# Substitution by substitution: an antibody against a DUF1064 protein

The target was a DUF1064 domain-containing protein from Metabacillus: MKILKLSKKAYKQYTTTVKGNEDTDMDQVARKLTRNIQIVKEKVERHKWMKEKLIHESMFWTTYCYGDLHIKVWNGKVIRVKNFQGDNEFEFFVPKRRYEQISKQLRIEGYEKKFSRKKNNRKFV

The starting antibody Fv, numbered sequentially along each chain, was: VH: EVQLVESGGGLVQPGGSLRLSCAASGFTISDYIIHWVRQAPGKGLEWVASIDLYDGLTSYADSVKGRFTISADTSKNTAYLQMNSLRAEDTAVYYCARDPEATSFIPSFSLAYWGQGTLVTVSS VL: DIQMTQSPSSLSASVGDRVTITCRASQSVYSYLAWYQQKPGKAPKLLIYSASSLQSGVPSRFSGSRSGTDFTLTISSLQPEDFATYYCQQGYKGPLTFGQGTKVEIK

This is the structural model for those sequences.
């Protein structure tokens, strides 16, 4: 999974409008946006009818709609981001397992491998 | 109020060059996508090129790639189409046009405003 | 490239008639479809954008609809000023492409 390049403008748009990311560095924002786009792509792959709502190809760029977060991509680079922050009439479910797997794969900070640990007790009874 | 005025058309020999201008008034071109569309005599409409001035991106029809260059001078609020290596099939009225609203993430690419056109004739 | 096939190429109609023009896309363009009116010697004028949205200043007798890749422009009661050539255009994917036009003539 290739990490998308990120423009300075898209970085500022992300960190000012996506809550909890005010101090996230540029490399980590690029990884988070790559995750968002991968989830959109996988959702359209499973549900082809969603393409009209979630992926908008134009003569210049492609726009990916990750819920309220719209992500404009040109030539492998995120050039703009807009977060509508609210009233999305279209419900967008994020599959938690895939979100966590992609987060680990992309080495996004705060995604430790929180597996259910089997309790291995050395007690013999 | 929104106006687009093309100029620079004329008669040119095959292989020649021309530069068309699209002078805009009533809006700031740097916020919009500007298009060139041509119409050969008695024929339909053909898209030629577009420029997104907000993101600095261009796109061209295959029939003109490598020969035509779309550009703009924002200080003059004017877009340009530089046409090189002209051919007889480039003979047309050339229109500039604009989308209905400022550039968005999901533009309609509907041409709400048009100039009156400028005639380019390429004749040997 | 996405081809736009308009039909009919021409039609004759009387004032007051209901006129229907169709446009078919060679692949899905979703709702990224515009309709234009053009009179001789004039620039095209946008009538309908986004398949069914009426452009400001356009009379309500004009309407657009979509069924899959088939699009329809309807003039509910033709007026003398509506005799013109009509074009559809897709704006989904580059290159932008137009239908070949439909000439509406007075009967």
């Amino acid at each position: 999974m290739k990490i998308l390049k990120l423009s300075k403008k898209a970085y500022k748009q992300y960190t000012t409008t996506v809550k909890g990311n005010e101090d996230t560095d540029m490399d980590q924002v690029a990884r988070k946006l790559t995750r968002n786009i991968q989830i959109v792509k996988e959702k359209v792959e499973r549900h082809k009818w969603m393409k009209e709502k979630l992926i908008h190809e134009s003569m210049f760029w492609t726009t990916y709609c990750y819920g309220d977060l719209h992500i404009k991509v040109w030539n492998g680079k995120v050039i703009r981001v807009k977060n509508f922050q609210g009233d999305n009439e279209f419900e967008f479910f994020v599959p938690k397992r895939r979100y966590e797997q992609i987060s680990k794969q992309l080495r996004i900070e705060g995604y430790e491998k929180k597996f259910s640990r089997k309790k291995n007790n050395r007690k013999f009874v | 109020e929104v106006q687009l005025v093309e100029s620079g058309g004329g008669l040119v020999q095959p292989g020649g060059s021309l530069r068309l201008s699209c002078a805009a008034s009533g809006f700031t071109i740097s916020d919009y996508i500007i298009h060139w569309v041509r119409q050969a005599p008695g024929k339909g409409l053909e898209w030629v090129a577009s420029i997104d001035l907000y993101d600095g991106l261009t796109s061209y029809a295959d029939s003109v790639k490598g020969r035509f260059t779309i550009s703009a001078d924002t200080s003059k609020n004017t877009a340009y189409l530089q046409m090189n290596s002209l051919r007889a099939e480039d003979t047309a009225v050339y229109y500039c046009a604009r989308d209905p609203e400022a550039t968005s993430f999901i533009p309609s690419f509907s041409l709400a405003y048009w100039g009156q056109g400028t005639l380019v004739t390429v004749s040997s | 490239d996405i081809q736009m096939t308009q039909s009919p190429s021409s039609l004759s109609a009387s004032v007051g008639d209901r006129v229907t023009i169709t446009c078919r896309a060679s692949q899905s363009v979703y709702s990224y479809l515009a309709w234009y009116q053009q009179k001789p010697g004039k620039a095209p004028k946008l009538l309908i954008y986004s398949a069914s949205s009426l452009q400001s200043g356009v009379p309500s007798r004009f309407s657009g609809s979509r069924s899959g890749t088939d699009f329809t422009l309807t003039i509910s009661s033709l007026q003398p000023e509506d005799f013109a050539t009509y074009y559809c255009q897709q704006g989904y994917k580059g290159p932008l492409t137009f239908g070949q036009g439909t000439k509406v003539e007075i009967k």

All structures and binding effects here were computed rather than measured, and could be mistaken.

## 1. Heavy-chain Y54W and light-chain G94Y

Heavy-chain Tyr54 lay against target Arg80 and hydrogen-bonded to it, while light-chain Gly94 only grazed target Ser58 and Met59. The predicted binding verdict on Y54W with G94Y was strongly unfavorable, and the starting design remained the incumbent.

The mutant could not be placed reliably on the target. Both substitutions added bulk, so crowding was plausible, but neither could be singled out.

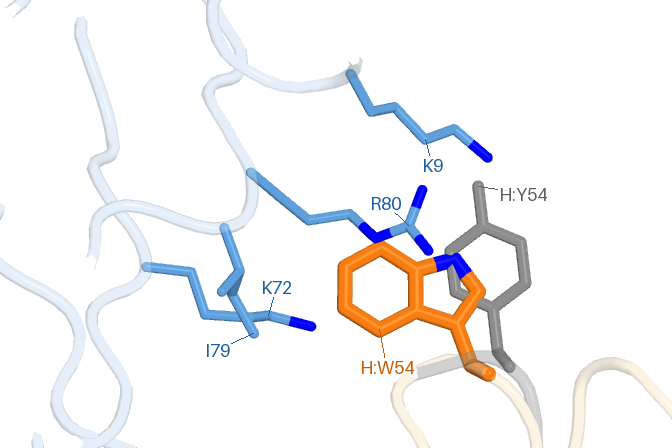
Heavy-chain Y54W is overlaid on the earlier pose near target Lys9, Lys72, Ile79 and Arg80, with the old side chain gray, the new one orange and target residues blue. Only one of the repeated predictions is pictured each time, with dashes for its possible hydrogen bonds; the description keeps to bonds found in a majority of the models.

## 2. Heavy-chain Y54E and light-chain Y32K

This mutant replaced heavy-chain Tyr54, the partner of target Arg80, and light-chain Tyr32, which hydrogen-bonded to target His56. Predicted binding was enhanced, and the mutant became the incumbent.

Heavy-chain Glu54 kept the packing and backbone hydrogen bond with target Arg80 and added a salt bridge to it. Light-chain Lys32 hardly reached target His56. Pairing an acid with the arginine seemed the likelier source of the gain, though the substitutions were not tested separately.

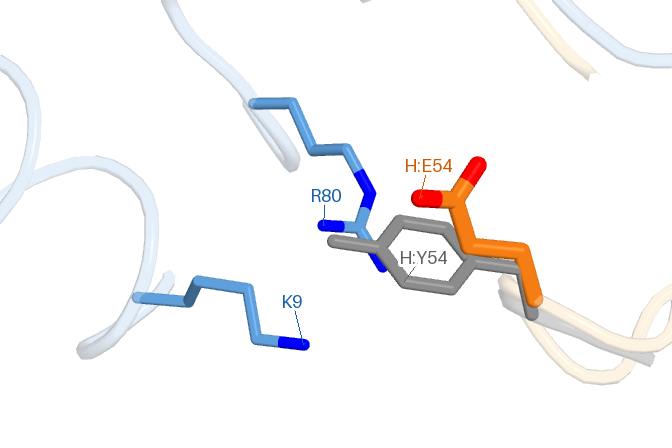
Heavy-chain Y54E is shown with target Lys9 and Arg80.

## 3. Heavy-chain E54D and D55S

Heavy-chain Glu54 and Asp55 both formed salt bridges with target Arg80, and Asp55 also paired with target Lys72. The computed binding outlook for E54D with D55S was positive, and both were carried forward.

Heavy-chain Asp54 kept the salt bridge and backbone hydrogen bond to target Arg80 and also paired with target Lys9, while Ser55 made only glancing contacts. Target Lys72 now formed backbone hydrogen bonds with heavy-chain Ala102 and Ser104, although some packing on target Met59, Phe60 and Trp61 was lost. One well-placed acid may have served this basic patch better than adjacent ones.

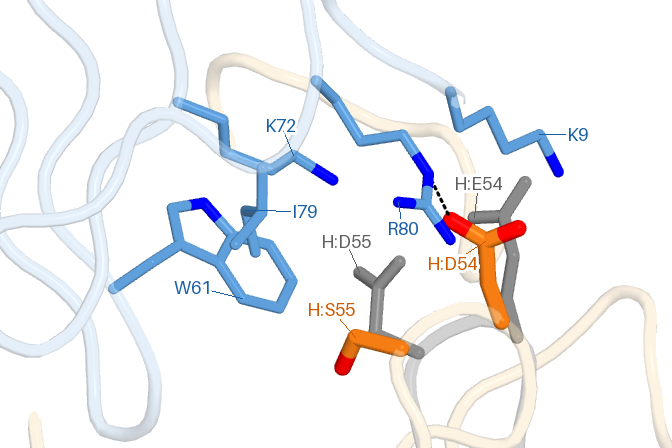
Heavy-chain E54D and D55S are shown among target Lys9, Trp61, Lys72, Ile79 and Arg80.

## 4. Heavy-chain I106G and light-chain Y30N

Heavy-chain Ile106, in CDR-H3, rested on target His56 and His70, and light-chain Tyr30 leaned on target Glu52. With I106G and Y30N, predicted affinity declined steeply from the incumbent's.

Light-chain Asn30 still touched target Glu52, but heavy-chain Gly106 had no lasting contact. Backbone hydrogen bonds from heavy-chain Ala102 to target Lys72 and from heavy-chain Phe105 to target Thr63 also disappeared. Glycine probably removed a hydrophobic support and loosened the loop, though Y30N may have contributed.

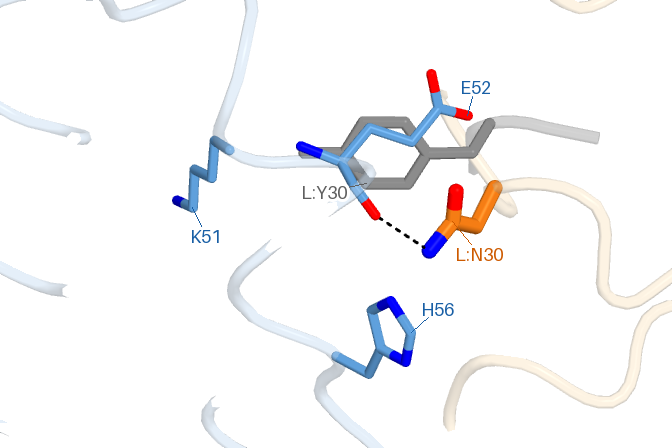
Light-chain Y30N is shown beside target Lys51, Glu52 and His56.

## 5. Heavy-chain L57Y

Heavy-chain Leu57, in CDR-H2, nestled against target Phe60 and Trp74. In L57Y versus the incumbent, the predicted binding advantage went to the incumbent by a wide margin.

The tyrosine kept both aromatic partners and also reached target Ile79, so the contacts did not readily explain the drop. A larger, stiffer side chain with a polar tip may have fitted this hydrophobic surface less comfortably.

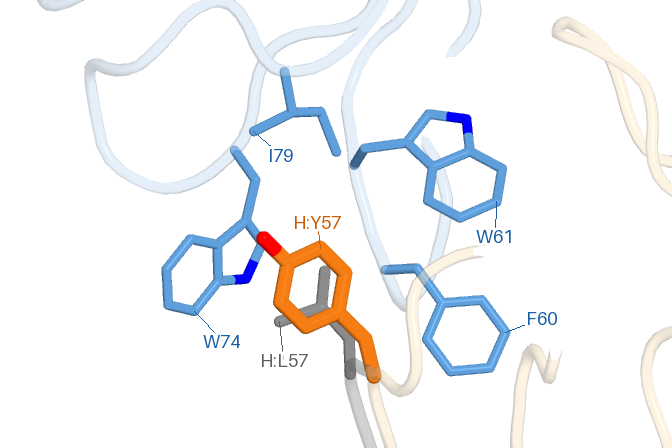
Heavy-chain L57Y is shown with target Phe60, Trp61, Trp74 and Ile79.

## 6. Heavy-chain D52E and L57S

Heavy-chain Asp52 sat against target Phe60 and Trp61, and heavy-chain Leu57 against target Phe60 and Trp74. For D52E with L57S, the modelled binding verdict was heavily unfavorable.

Heavy-chain Glu52 retained only target Trp61, while the serine still touched both of leucine's partners. Farther away, light-chain Arg66 lost its salt bridge to target Glu52. A small polar serine probably covered the aromatic rings poorly, but the longer acid could also have been responsible.

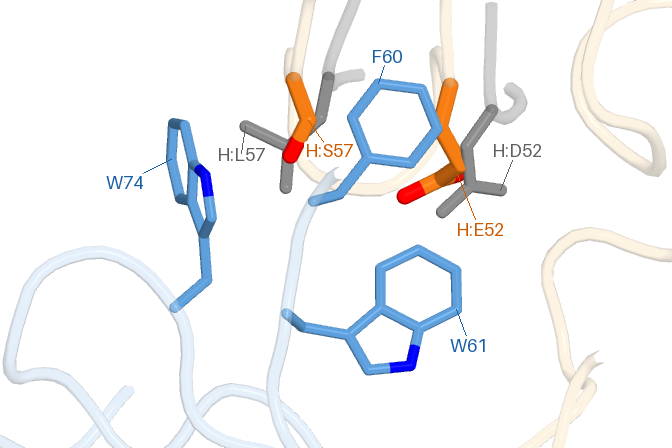
Heavy-chain D52E and L57S are shown against target Phe60, Trp61 and Trp74.

## 7. Heavy-chain L57V and light-chain Y30K

Here valine replaced heavy-chain Leu57 on target Phe60 and Trp74, and lysine replaced light-chain Tyr30 on target Glu52. Predicted binding was diminished, so neither was kept.

The valine held the same partners, and the lysine added a salt bridge to target Glu52. However, heavy-chain Ala102 and Ser104 lost their backbone hydrogen bonds to target Lys72. The new charge pair apparently could not offset that rearrangement, valine's shorter reach or the loss of the tyrosine ring.

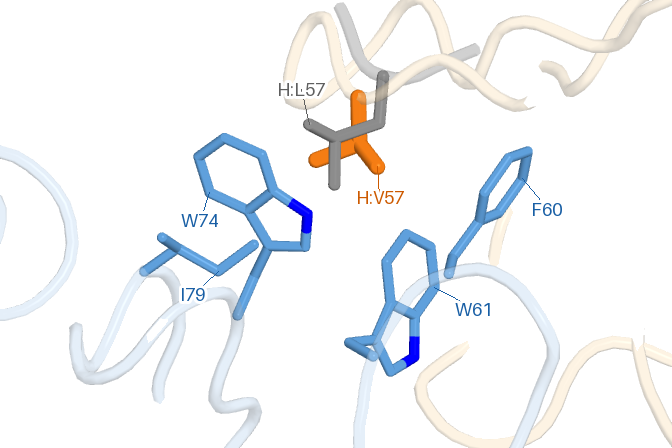
Heavy-chain L57V is shown near target Phe60, Trp61, Trp74 and Ile79.

## 8. Light-chain G94N and L96D

In CDR-L3, light-chain Gly94 skimmed target Ser58 and Met59, and light-chain Leu96 pressed against that methionine. The predicted binding outlook for G94N with L96D was negative, and the incumbent stayed.

Both new residues touched target Met59, but the antibody shifted. Heavy-chain Asp31 engaged target Lys9 and Arg80, while heavy-chain Ile33 and Asp52 came away from target Phe60. A charge beside the nonpolar methionine was a likely cost, although replacing glycine may also have strained the loop.

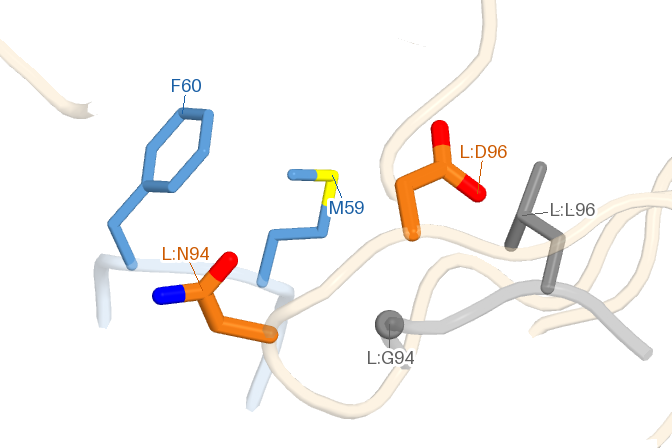
Light-chain G94N and L96D are shown with target Met59 and Phe60.

## 9. Heavy-chain T58P and light-chain L96I

Heavy-chain Thr58 only brushed target Phe60, whereas light-chain Leu96 lay against target Met59. With T58P and L96I, computed affinity showed no real departure from the incumbent's, and neither was adopted.

The proline stayed marginal and the isoleucine kept the methionine contact, while gains and losses elsewhere seemed to cancel. This suggested that light-chain position 96 could accept another hydrophobic side chain of similar size.

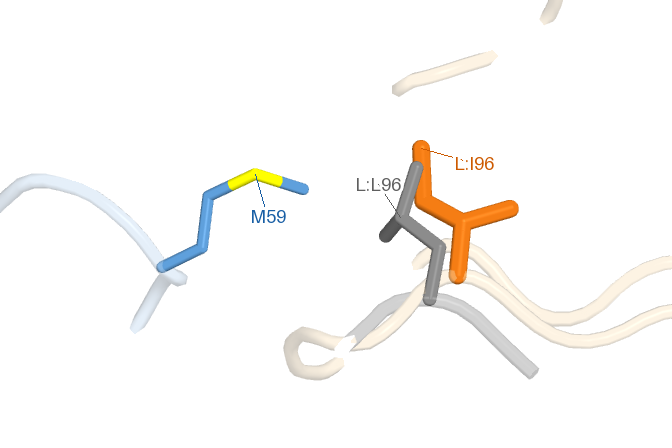
Light-chain L96I is shown next to target Met59.

## 10. Light-chain S31T

Light-chain Ser31, in CDR-L1, made only faint contact with target Glu52. S31T versus the incumbent was roughly a tie in predicted binding, so serine stayed.

Threonine's contact was just as faint. The position probably lay too near the rim for an extra methyl group to matter.

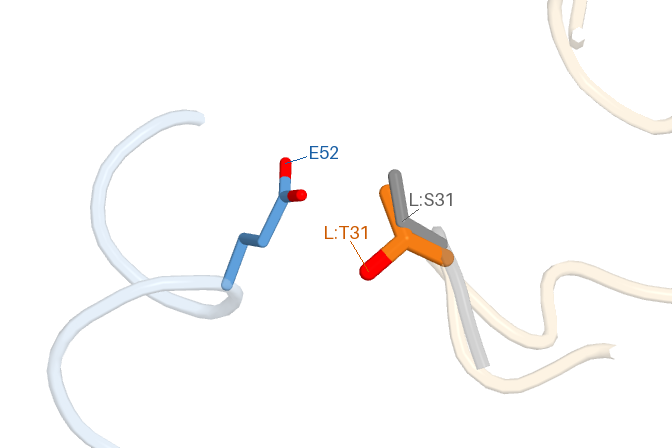
Light-chain S31T is shown near target Glu52.

## 11. Heavy-chain L57M and light-chain S31T

Heavy-chain Leu57 bore on target Phe60 and Trp74, and light-chain Ser31 grazed target Glu52. The predicted binding verdict on L57M with S31T was unfavorable.

The methionine added a contact with target Trp61 as heavy-chain Asp52 lost its own, and the threonine made no consistent contact. Because S31T alone had been neutral, L57M was the likelier cause. With tyrosine, serine and valine also appearing in poorer mutants, the site seemed to prefer leucine's particular shape.

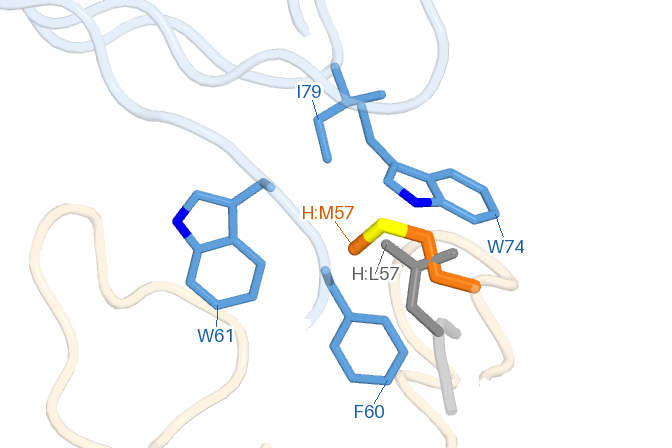
Heavy-chain L57M is shown among target Phe60, Trp61, Trp74 and Ile79.

## 12. Light-chain K93P

This mutant put proline in place of light-chain Lys93, which formed a salt bridge with target Glu57 and rested on target Ser58. Modelled binding was enhanced, and K93P joined the incumbent.

The proline itself scarcely met target Glu57. Elsewhere, heavy-chain Ser59 gained packing on target Met59, and target Trp61 gained packing from heavy-chain Thr103 and a backbone hydrogen bond with heavy-chain Phe105. Some polar contacts went, including the bridge from heavy-chain Asp54 to target Lys9. Proline restricts the backbone, and may have held CDR-L3 in a shape that seated the antibody better.

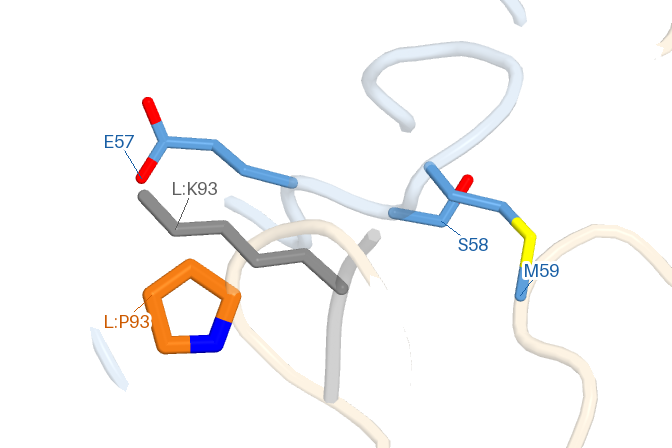
Light-chain K93P is shown beside target Glu57, Ser58 and Met59.

## 13. Heavy-chain F109Y

Heavy-chain Phe109, in CDR-H3, lay across target Ser58, Met59 and Phe60. Predicted affinity for F109Y marked a decline from the incumbent.

The tyrosine touched and hydrogen-bonded to target Ser58 but gave up target Met59 and Phe60. Satisfying the hydroxyl probably drew the ring away from more valuable hydrophobic packing.

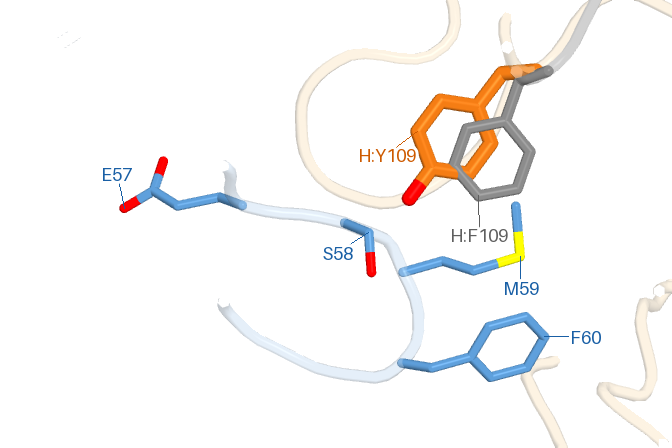
Heavy-chain F109Y is shown with target Glu57, Ser58, Met59 and Phe60.

## 14. Heavy-chain T58I and light-chain P93R

Heavy-chain Thr58 lightly touched target Phe60, as light-chain Pro93 did target Glu57. In T58I with P93R versus the incumbent, the predicted binding advantage lay with the incumbent.

The isoleucine remained peripheral, and the arginine restored a salt bridge to target Glu57. Light-chain Tyr92 gained a hydrogen bond to that glutamate but lost its packing on target His56 and Ser58. This fitted the idea that loop shape mattered more than charge here, though T58I could have shared the blame.

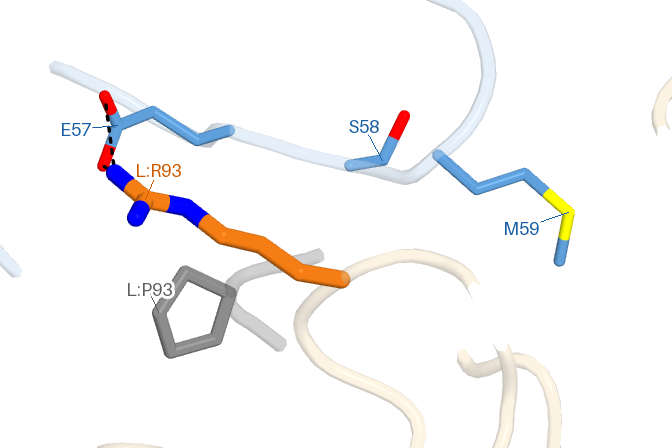
Light-chain P93R is shown near target Glu57, Ser58 and Met59.

## What the target wanted

The best design carried heavy-chain Y54D and D55S with light-chain Y32K and K93P. It had a confidently modelled interface and was predicted to bind far better than the starting antibody.

Its sequence was: VH: EVQLVESGGGLVQPGGSLRLSCAASGFTISDYIIHWVRQAPGKGLEWVASIDLDSGLTSYADSVKGRFTISADTSKNTAYLQMNSLRAEDTAVYYCARDPEATSFIPSFSLAYWGQGTLVTVSS VL: DIQMTQSPSSLSASVGDRVTITCRASQSVYSKLAWYQQKPGKAPKLLIYSASSLQSGVPSRFSGSRSGTDFTLTISSLQPEDFATYYCQQGYPGPLTFGQGTKVEIK

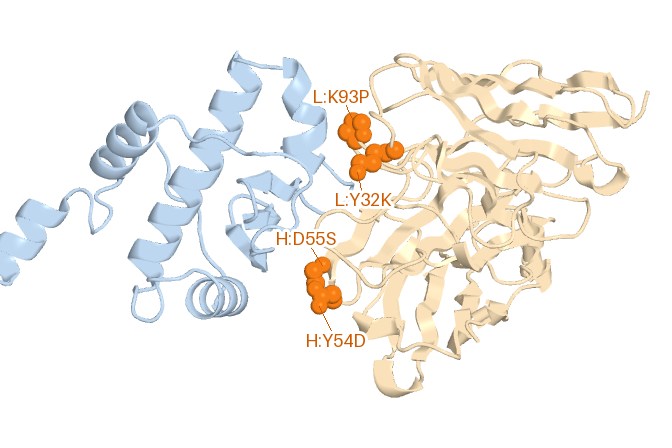
The final complex is shown with the target pale blue, the antibody pale orange and the side chains that differ from the start as orange spheres.

The predictions favored close nonpolar packing around target Met59, Phe60 and Trp74: leucine at heavy-chain 57, phenylalanine at heavy-chain 109, and leucine or isoleucine at light-chain 96. They also favored keeping heavy-chain Ile106 against target His56. Its neighbor Phe105, never substituted, spanned the target strands carrying Thr63, His70 to Lys72 and Arg80 to Lys82.

Around this core, they favored a short acid at heavy-chain 54 facing target Arg80, with serine beside it, and proline at light-chain 93. In the final model, light-chain Gly94 formed a backbone-to-backbone hydrogen bond with target Glu57. Light-chain Lys32 was carried along with no separate evidence of benefit.

The predictions argued against resizing heavy-chain Leu57 or adding a hydroxyl to heavy-chain Phe109. Less directly, paired substitutions cautioned against glycine at heavy-chain 106, bulk at light-chain 94 and charge beside target Met59. Adding salt bridges to target Glu52 or Glu57 was not enough to improve predicted binding in the mutants that made them.